# Designing a minibinder against small nuclear ribonucleoprotein G

The binder covers a patch of small nuclear ribonucleoprotein G built mostly from strands, where hydrophobic side chains lie among charged and polar ones. All structures and binding effects here are model predictions, not experimental findings.

Target sequence: MCLTGFMDKKLSLKLNGGRHVQGILQGFDPFMNLVIDECVEMATSGQQNNTGMVVIRGNSIITLEALE

Starting design, 94 residues: SKLMKIIKILRQLAIGFRKEIGDPEKLEKEALKAIEDAKDDLSVEDYEDAILVVKFQLQYAEKKAKSPKQKAYIDAYKRLRKILEDYLEEAKNQ

Structure prediction before any mutation:
Amino acid sequence: MCLTGFMDKKLSLKLNGGRHVQGILQGFDPFMNLVIDECVEMATSGQQNNTGMVVIRGNSIITLEALE
Amino acid sequence: SKLMKIIKILRQLAIGFRKEIGDPEKLEKEALKAIEDAKDDLSVEDYEDAILVVKFQLQYAEKKAKSPKQKAYIDAYKRLRKILEDYLEEAKNQ
């Protein structure tokens, strides 16, 4: 899978433990480790928590989609 | 967390690179201080995460750099990457 076409695009990620984040793809590697900027985590309360720049490890990703 | 503080400063370096503002050496010193303050609290995985951030920021910066200020940011990233890699190896040997 090639993420080059998703560089600088806003992504939506579902992660292990029911976590859901959105942010802009800034980098990736062949192991699906990602650096996401402007990351917002969607809390179950409906509150959005800005986390800034984060690393997402490939083994924590359940789904990934580009938001257009 | 102490890793999140380090990553926040690394993000400030990226903003400074892209907008050609700020002082690369000052931000490098701030990042180094945060790394040193966190040294006993960072795991191998934490160092790997910080290195991934710097590595991806360097890949972008080396492709895009045009000005002397941008090149100074690249130099700061390279020095920080080396320091983080050295500390990662120390952590692996614990």

From the binder's first helix, Ile7 packs on target Met53, Arg11 pairs with target Asp37, and Arg18 hydrogen-bonds to target Gln26. From its third helix, Glu45, Glu48 and Asp49 meet target Arg57, while Leu52, Val53 and Phe56 lie against the strands. Each mutant is made from the working design, the best so far, and compared with it.

## Alanine in place of Ile7, histidine in place of Arg11

With these substitutions in place, the target is predicted to be engaged far worse, and no reliable binding mode emerges. Both original residues pack on target Met53, and Arg11 also forms a salt bridge with target Asp37. Alanine offers little packing surface and histidine is short and mostly uncharged, so either could be responsible.

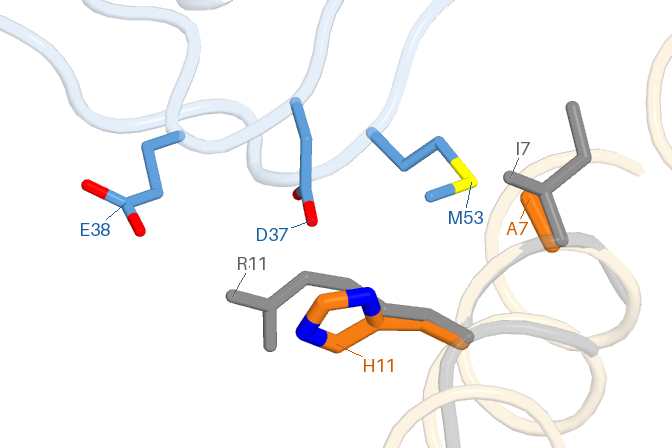
Alanine 7 and histidine 11, overlaid on the earlier pose near target Asp37 and Met53, with old side chains gray, new ones orange and target residues blue. The close-ups each come from a single predicted structure, whose polar contacts are dashed; some don't hold up in repeat predictions, and the text doesn't count them.

## Valine in place of Phe56

With valine in place, the modelled binder appears to outbind the working design by a wide margin. Phenylalanine packs on target Gly27, Phe28, Asp29 and Val35. Valine keeps Gly27 and Val35 and trades the others for Gln26, while binder Leu52 gains contact with target Val35. The smaller side chain probably lets the helix settle better against the strands. This becomes the working design.

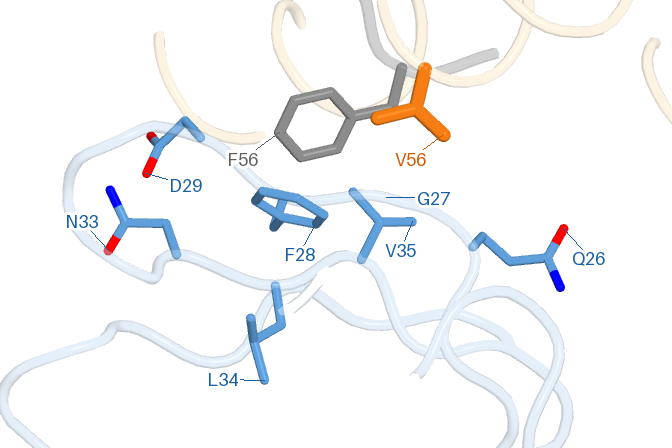
Valine in place of Phe56, near target Gln26, Gly27 and Val35.

## Leucine in place of Asp49, glutamine in place of Val56

With these introduced, predicted affinity falls sharply, and the binder has no convincing placement. Asp49 packs on target Val55 and pairs with target Arg57, whose charge leucine cannot satisfy. Glutamine also brings a polar amide to where valine meets target Val35, so both are plausible culprits.

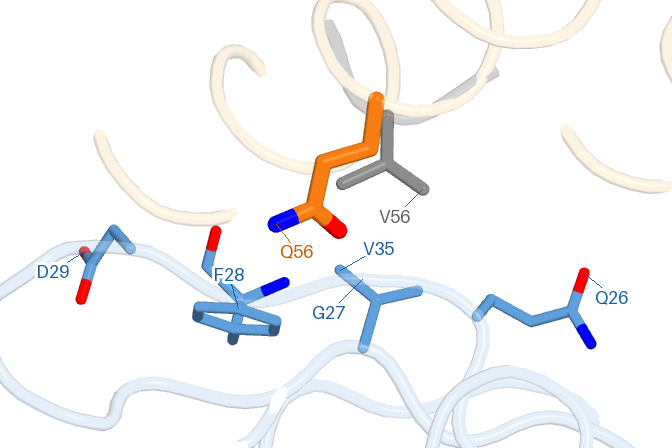
Glutamine 56 overlaid on the earlier pose, near target Gly27 and Val35.

## Glutamate in place of Arg11, tyrosine in place of Arg18, arginine in place of Leu52

Under these substitutions, computed affinity moves steeply downward, leaving no dependable pose. Glutamate would face the like charge of target Asp37, and tyrosine replaces a hydrogen-bond partner of target Gln26. Arginine puts a charge where Leu52 packs on target Asp29, Asn33 and Val35. Their effects cannot be separated.

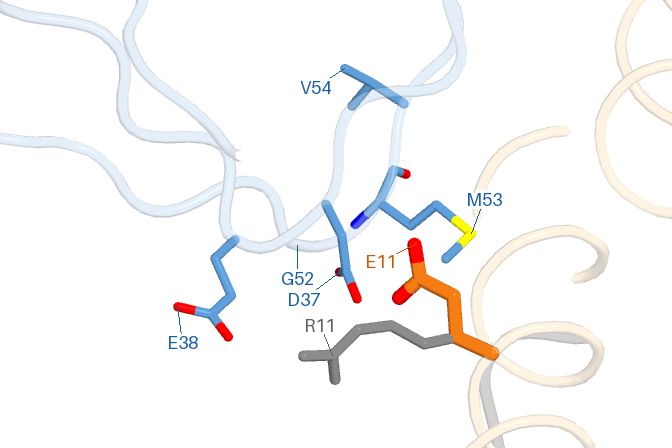
Glutamate 11 overlaid on the earlier pose, near target Asp37 and Met53.

## Alanine in place of Glu45 and of Leu52

This mutant is predicted to be a much weaker binder, with no clear docking position. Glu45 only grazes target Arg57 in the working design, so losing leucine's packing on target Asp29, Asn33 and Val35 seems the likelier cause.

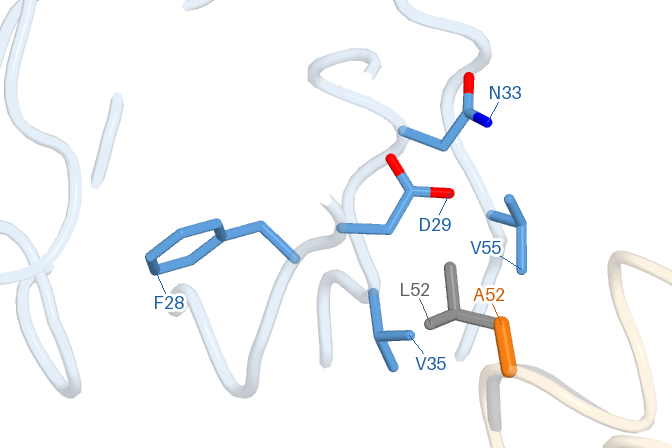
Alanine 52 overlaid on the earlier pose, near target Asn33 and Val35.

## Glutamate in place of Asp49, methionine in place of Leu52

With these in place, the target is predicted to be engaged far worse, and the pose is uncertain. Glutamate keeps the charge that pairs with target Arg57, and methionine keeps a hydrophobic chain for target Val35. Both are longer than the originals, which suggests that shape matters at one or both sites.

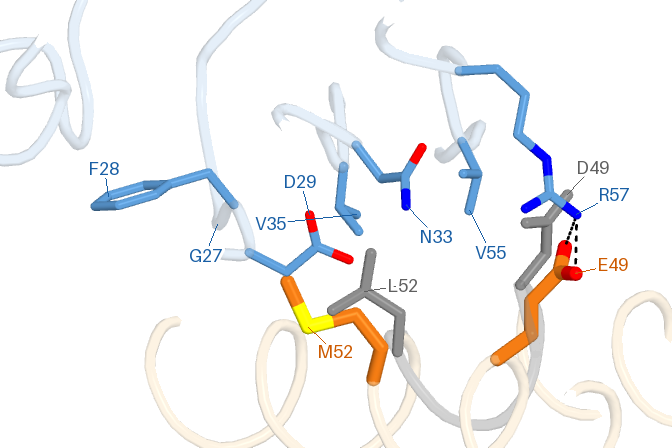
Glutamate 49 and methionine 52, near target Asn33, Val35, Val55 and Arg57.

## Lysine in place of Arg11, isoleucine in place of Glu45

With these in place, the modelled binder appears to match the working design. Lysine preserves the salt bridge to target Asp37 and the packing on target Met53, so either long cation seems to serve. Isoleucine packs on target Arg57, which Glu45 only brushes, without a net gain. Neither substitution is kept.

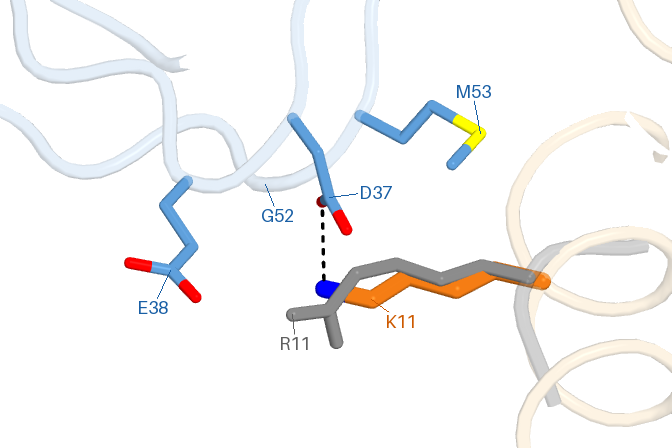
Lysine in place of Arg11, near target Asp37 and Met53.

## Isoleucine in place of Arg11, alanine in place of Arg18, valine in place of Glu45

With these introduced, predicted affinity drops heavily, and no trustworthy complex forms. Isoleucine cannot pair with target Asp37, nor can alanine's side chain hydrogen-bond to target Gln26. Since the previous mutant accommodates a similar branched residue at binder position 45, the lost arginines are the stronger suspects.

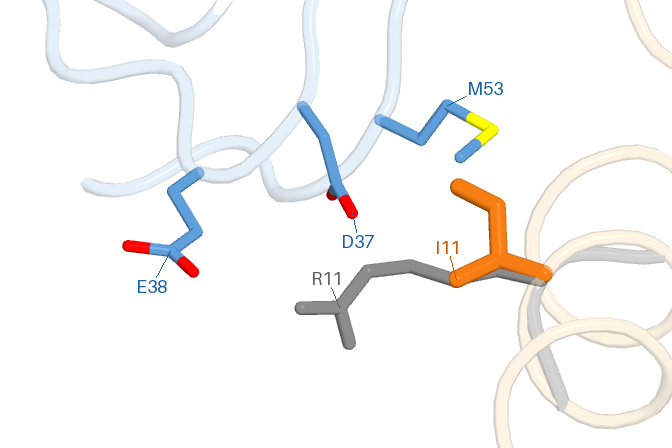
Isoleucine 11 overlaid on the earlier pose, near target Asp37 and Met53.

## Leucine in place of Arg11 and of Glu48, lysine in place of Asp49

Under these substitutions, computed affinity moves far downward, with no settled pose. Glu48 has only a marginal contact with target Arg57. The other changes probably matter more, removing the salt bridges to target Asp37 and Arg57 and setting a positive charge beside the latter.

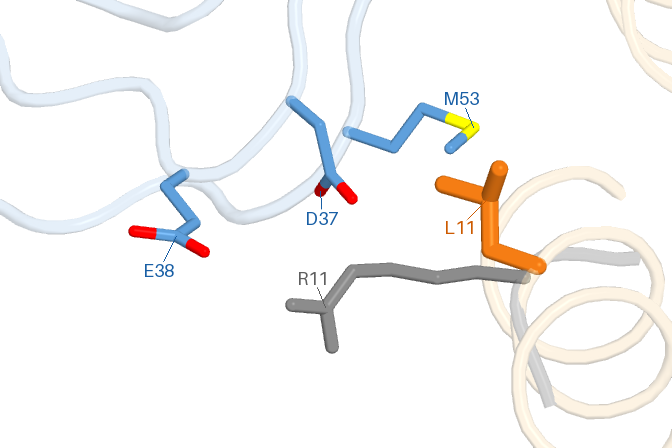
Leucine 11 overlaid on the earlier pose, near target Asp37 and Met53.

## Serine in place of Asp23, lysine in place of Asp40 and of Tyr60

This mutant is predicted to be a stronger binder. None of the original residues touches the target consistently, and neither do the new Ser23 and Lys40. Lys60, on the third helix, forms a salt bridge with target Asp8 and packs on target Gln26. That is the likeliest source of the gain, though it is not isolated. All three enter the working design.

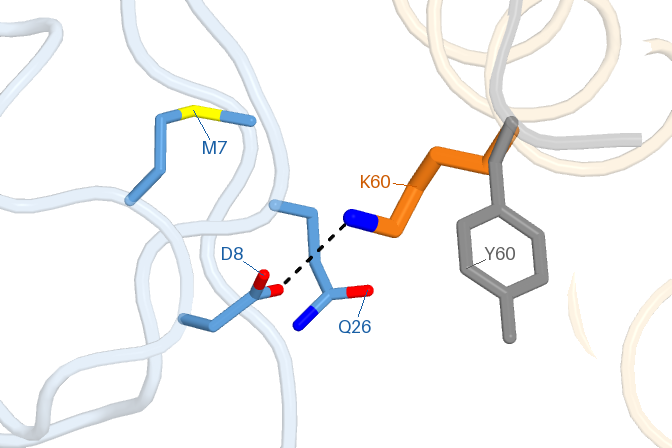
Lysine in place of Tyr60, near target Met7, Asp8 and Gln26.

## Tyrosine in place of Val53, valine in place of Gln57

With these in place, the target is predicted to be engaged far worse, with no credible binding mode. Binder Val53 packs on target Val35, whereas Gln57 hardly reaches target Met53. A tyrosine ring may be too bulky for the first site, though the new valine could contribute too.

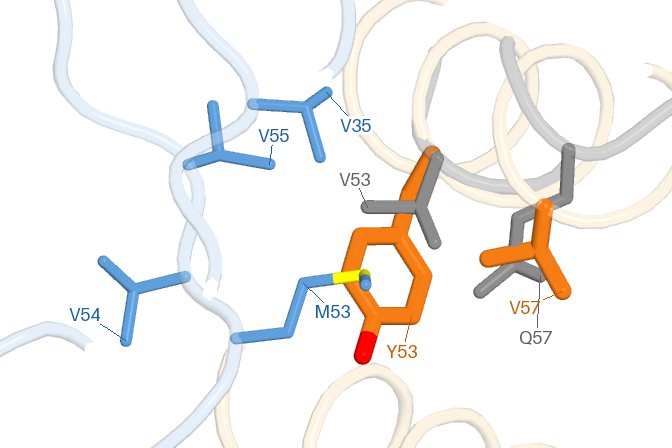
Tyrosine 53 and valine 57, near target Val35, Met53 and Val55.

## Lysine in place of Ile7, glutamate in place of Arg11, glutamine in place of Glu45

With these in place, the modelled binder appears to underperform the working design badly. Lys7 only skims target Met53, and Glu11 loses target Asp37 and Met53, merely brushing Thr51 and Gly52. Gln45 packs on target Arg57, but binder Leu52 loses target Asp29 and binder Val53 loses target Val35. Weakening the first helix's grip may unseat the third.

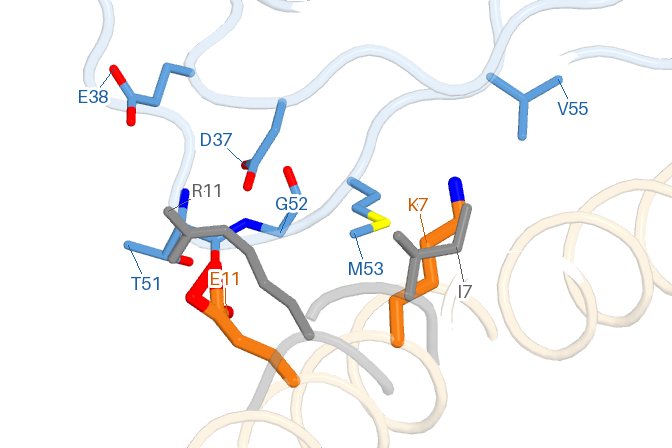
Lysine 7 and glutamate 11, near target Asp37, Thr51, Gly52 and Met53.

## Glutamate in place of Asp49, asparagine in place of Leu52

With these introduced, predicted affinity falls a long way, and the placement is unreliable. Asparagine is a polar stand-in for leucine against target Val35. Glutamate, facing target Arg57, also appears in the earlier methionine mutant, so it could contribute to both losses.

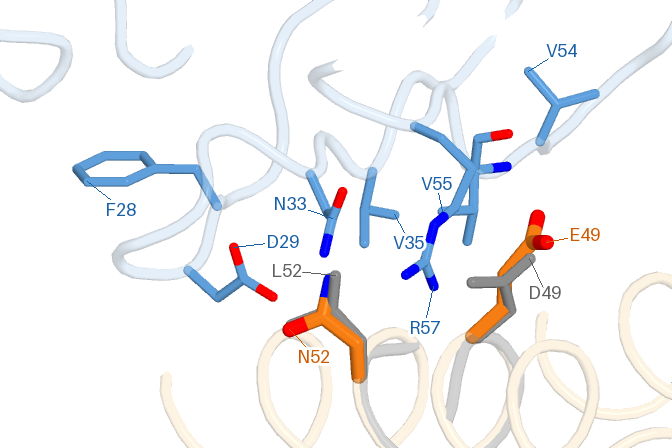
Glutamate 49 and asparagine 52 overlaid on the earlier pose, near target Val35 and Arg57.

## Glutamine in place of Arg11, phenylalanine in place of Asp49, glutamine in place of Leu52

Under these substitutions, computed affinity moves sharply downward, and no pose is convincing. The salt bridges to target Asp37 and Arg57 both lose their binder charge, and an amide replaces leucine at target Val35. Any of these could suffice.

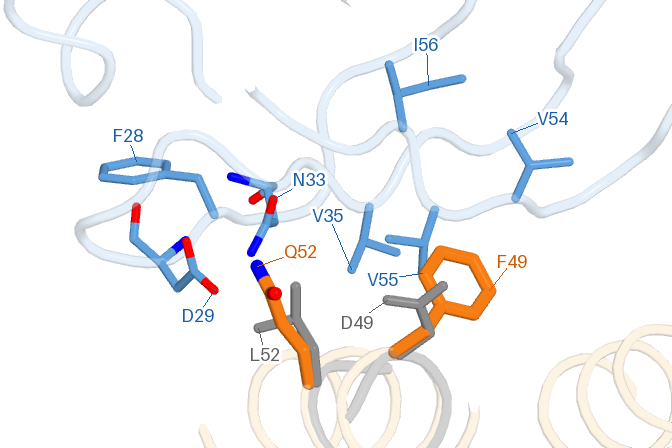
Phenylalanine 49 and glutamine 52 overlaid on the earlier pose, near target Val35 and Val55.

## Asparagine in place of Asp49, leucine in place of Gln57

This mutant is predicted to be a stronger binder. Asn49 still packs on target Val55 and swaps the salt bridge to target Arg57 for a hydrogen bond, so a charge seems dispensable here. Leu57 packs on target Met53, which glutamine scarcely reaches, and binder Glu45 now packs on target Arg57. The gain may come from either substitution, and both join the working design.

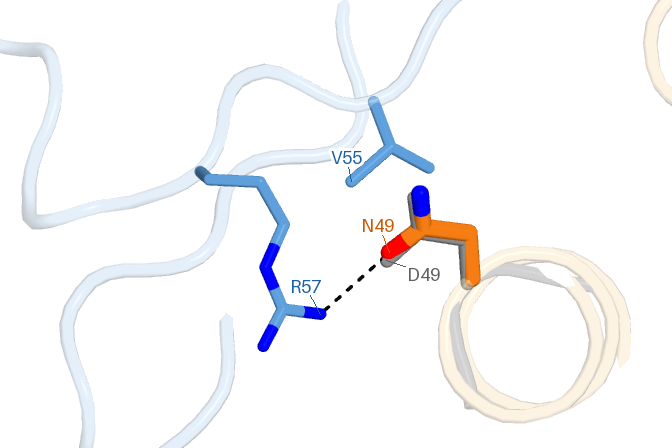
Asparagine in place of Asp49, near target Val55 and Arg57.

## Valine in place of Leu52 and of Lys60

With these in place, the target is predicted to be engaged far worse. Val52 keeps target Asn33 and gains Val55, but loses Asp29 and Val35. Val60 gives up the salt bridge to target Asp8 and only grazes Met7 and Gln26. Binder Val56 shifts from target Gln26 to Phe28, while binder Glu45 and Val53 lose their packing, suggesting that the helix sits differently.

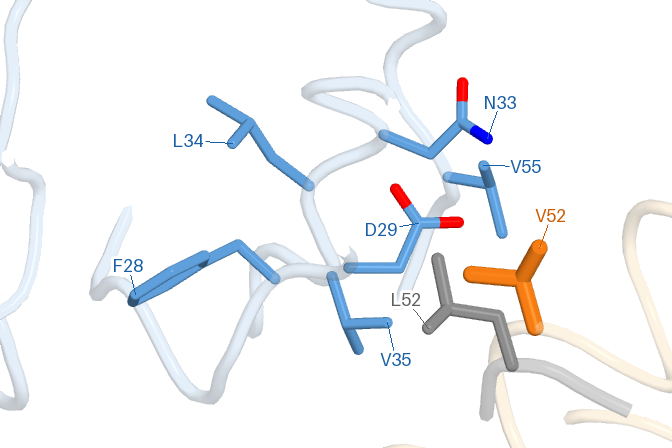
Valine in place of Leu52, near target Asn33, Val35 and Val55.

## Aspartate in place of Asn49, phenylalanine in place of Val56

With these reversions in place, the modelled binder appears to fall far short of the working design. Asp49 regains its salt bridge to target Arg57, and Phe56 packs on target Phe28 instead of Gln26. Binder Glu45 loses its packing on target Arg57, and binder Leu52 loses target Asp29. Given the earlier single substitution at position 56, the ring is probably the main cause.

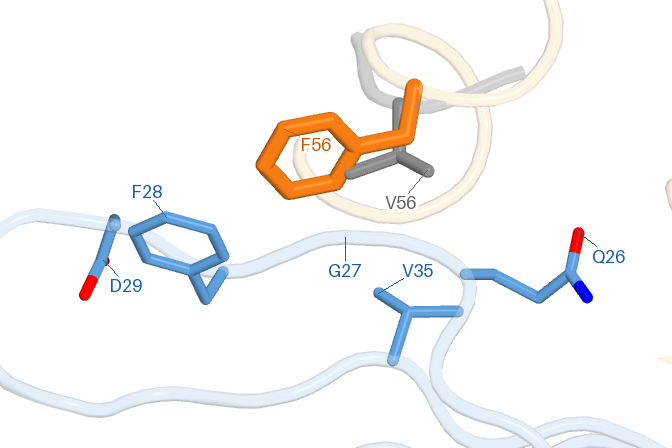
Phenylalanine in place of Val56, near target Gly27, Phe28 and Val35.

## What this target wants from a binder

The best design carries Ser23, Lys40, Asn49, Val56, Leu57 and Lys60. It has a confidently modelled interface and is predicted to bind far better than the starting design.

Final sequence: SKLMKIIKILRQLAIGFRKEIGSPEKLEKEALKAIEDAKKDLSVEDYENAILVVKVLLQKAEKKAKSPKQKAYIDAYKRLRKILEDYLEEAKNQ

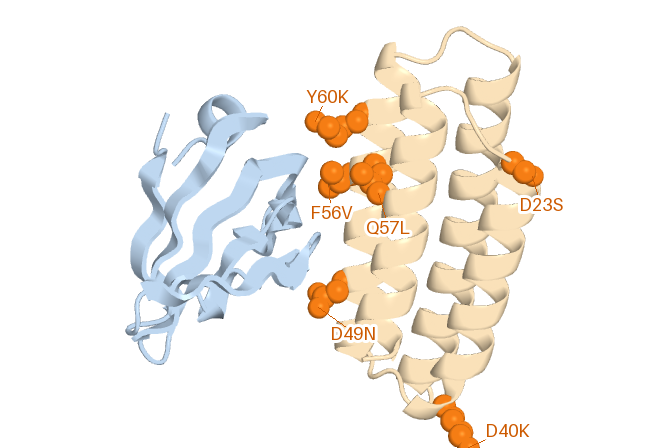
The final complex, target pale blue and binder pale orange, with side chains that differ from the start as orange spheres.

The predictions favor compact hydrophobic side chains around target Val35: leucine at binder position 52 and valines at 53 and 56. Only valine in place of Phe56 is tested alone, so the other preferences are inferred from combinations.

Around that core, they favor Ile7 and Leu57 against target Met53, arginine or lysine at binder position 11 for target Asp37, and Lys60 for target Asp8. Target Arg57 is best met by a short polar residue at binder position 49, asparagine in the best design, supported by Glu45 and Glu48.

They argue against aromatic bulk at binder positions 53 and 56, replacing Leu52, longer or hydrophobic side chains at 49, and losing the positive charge at 11.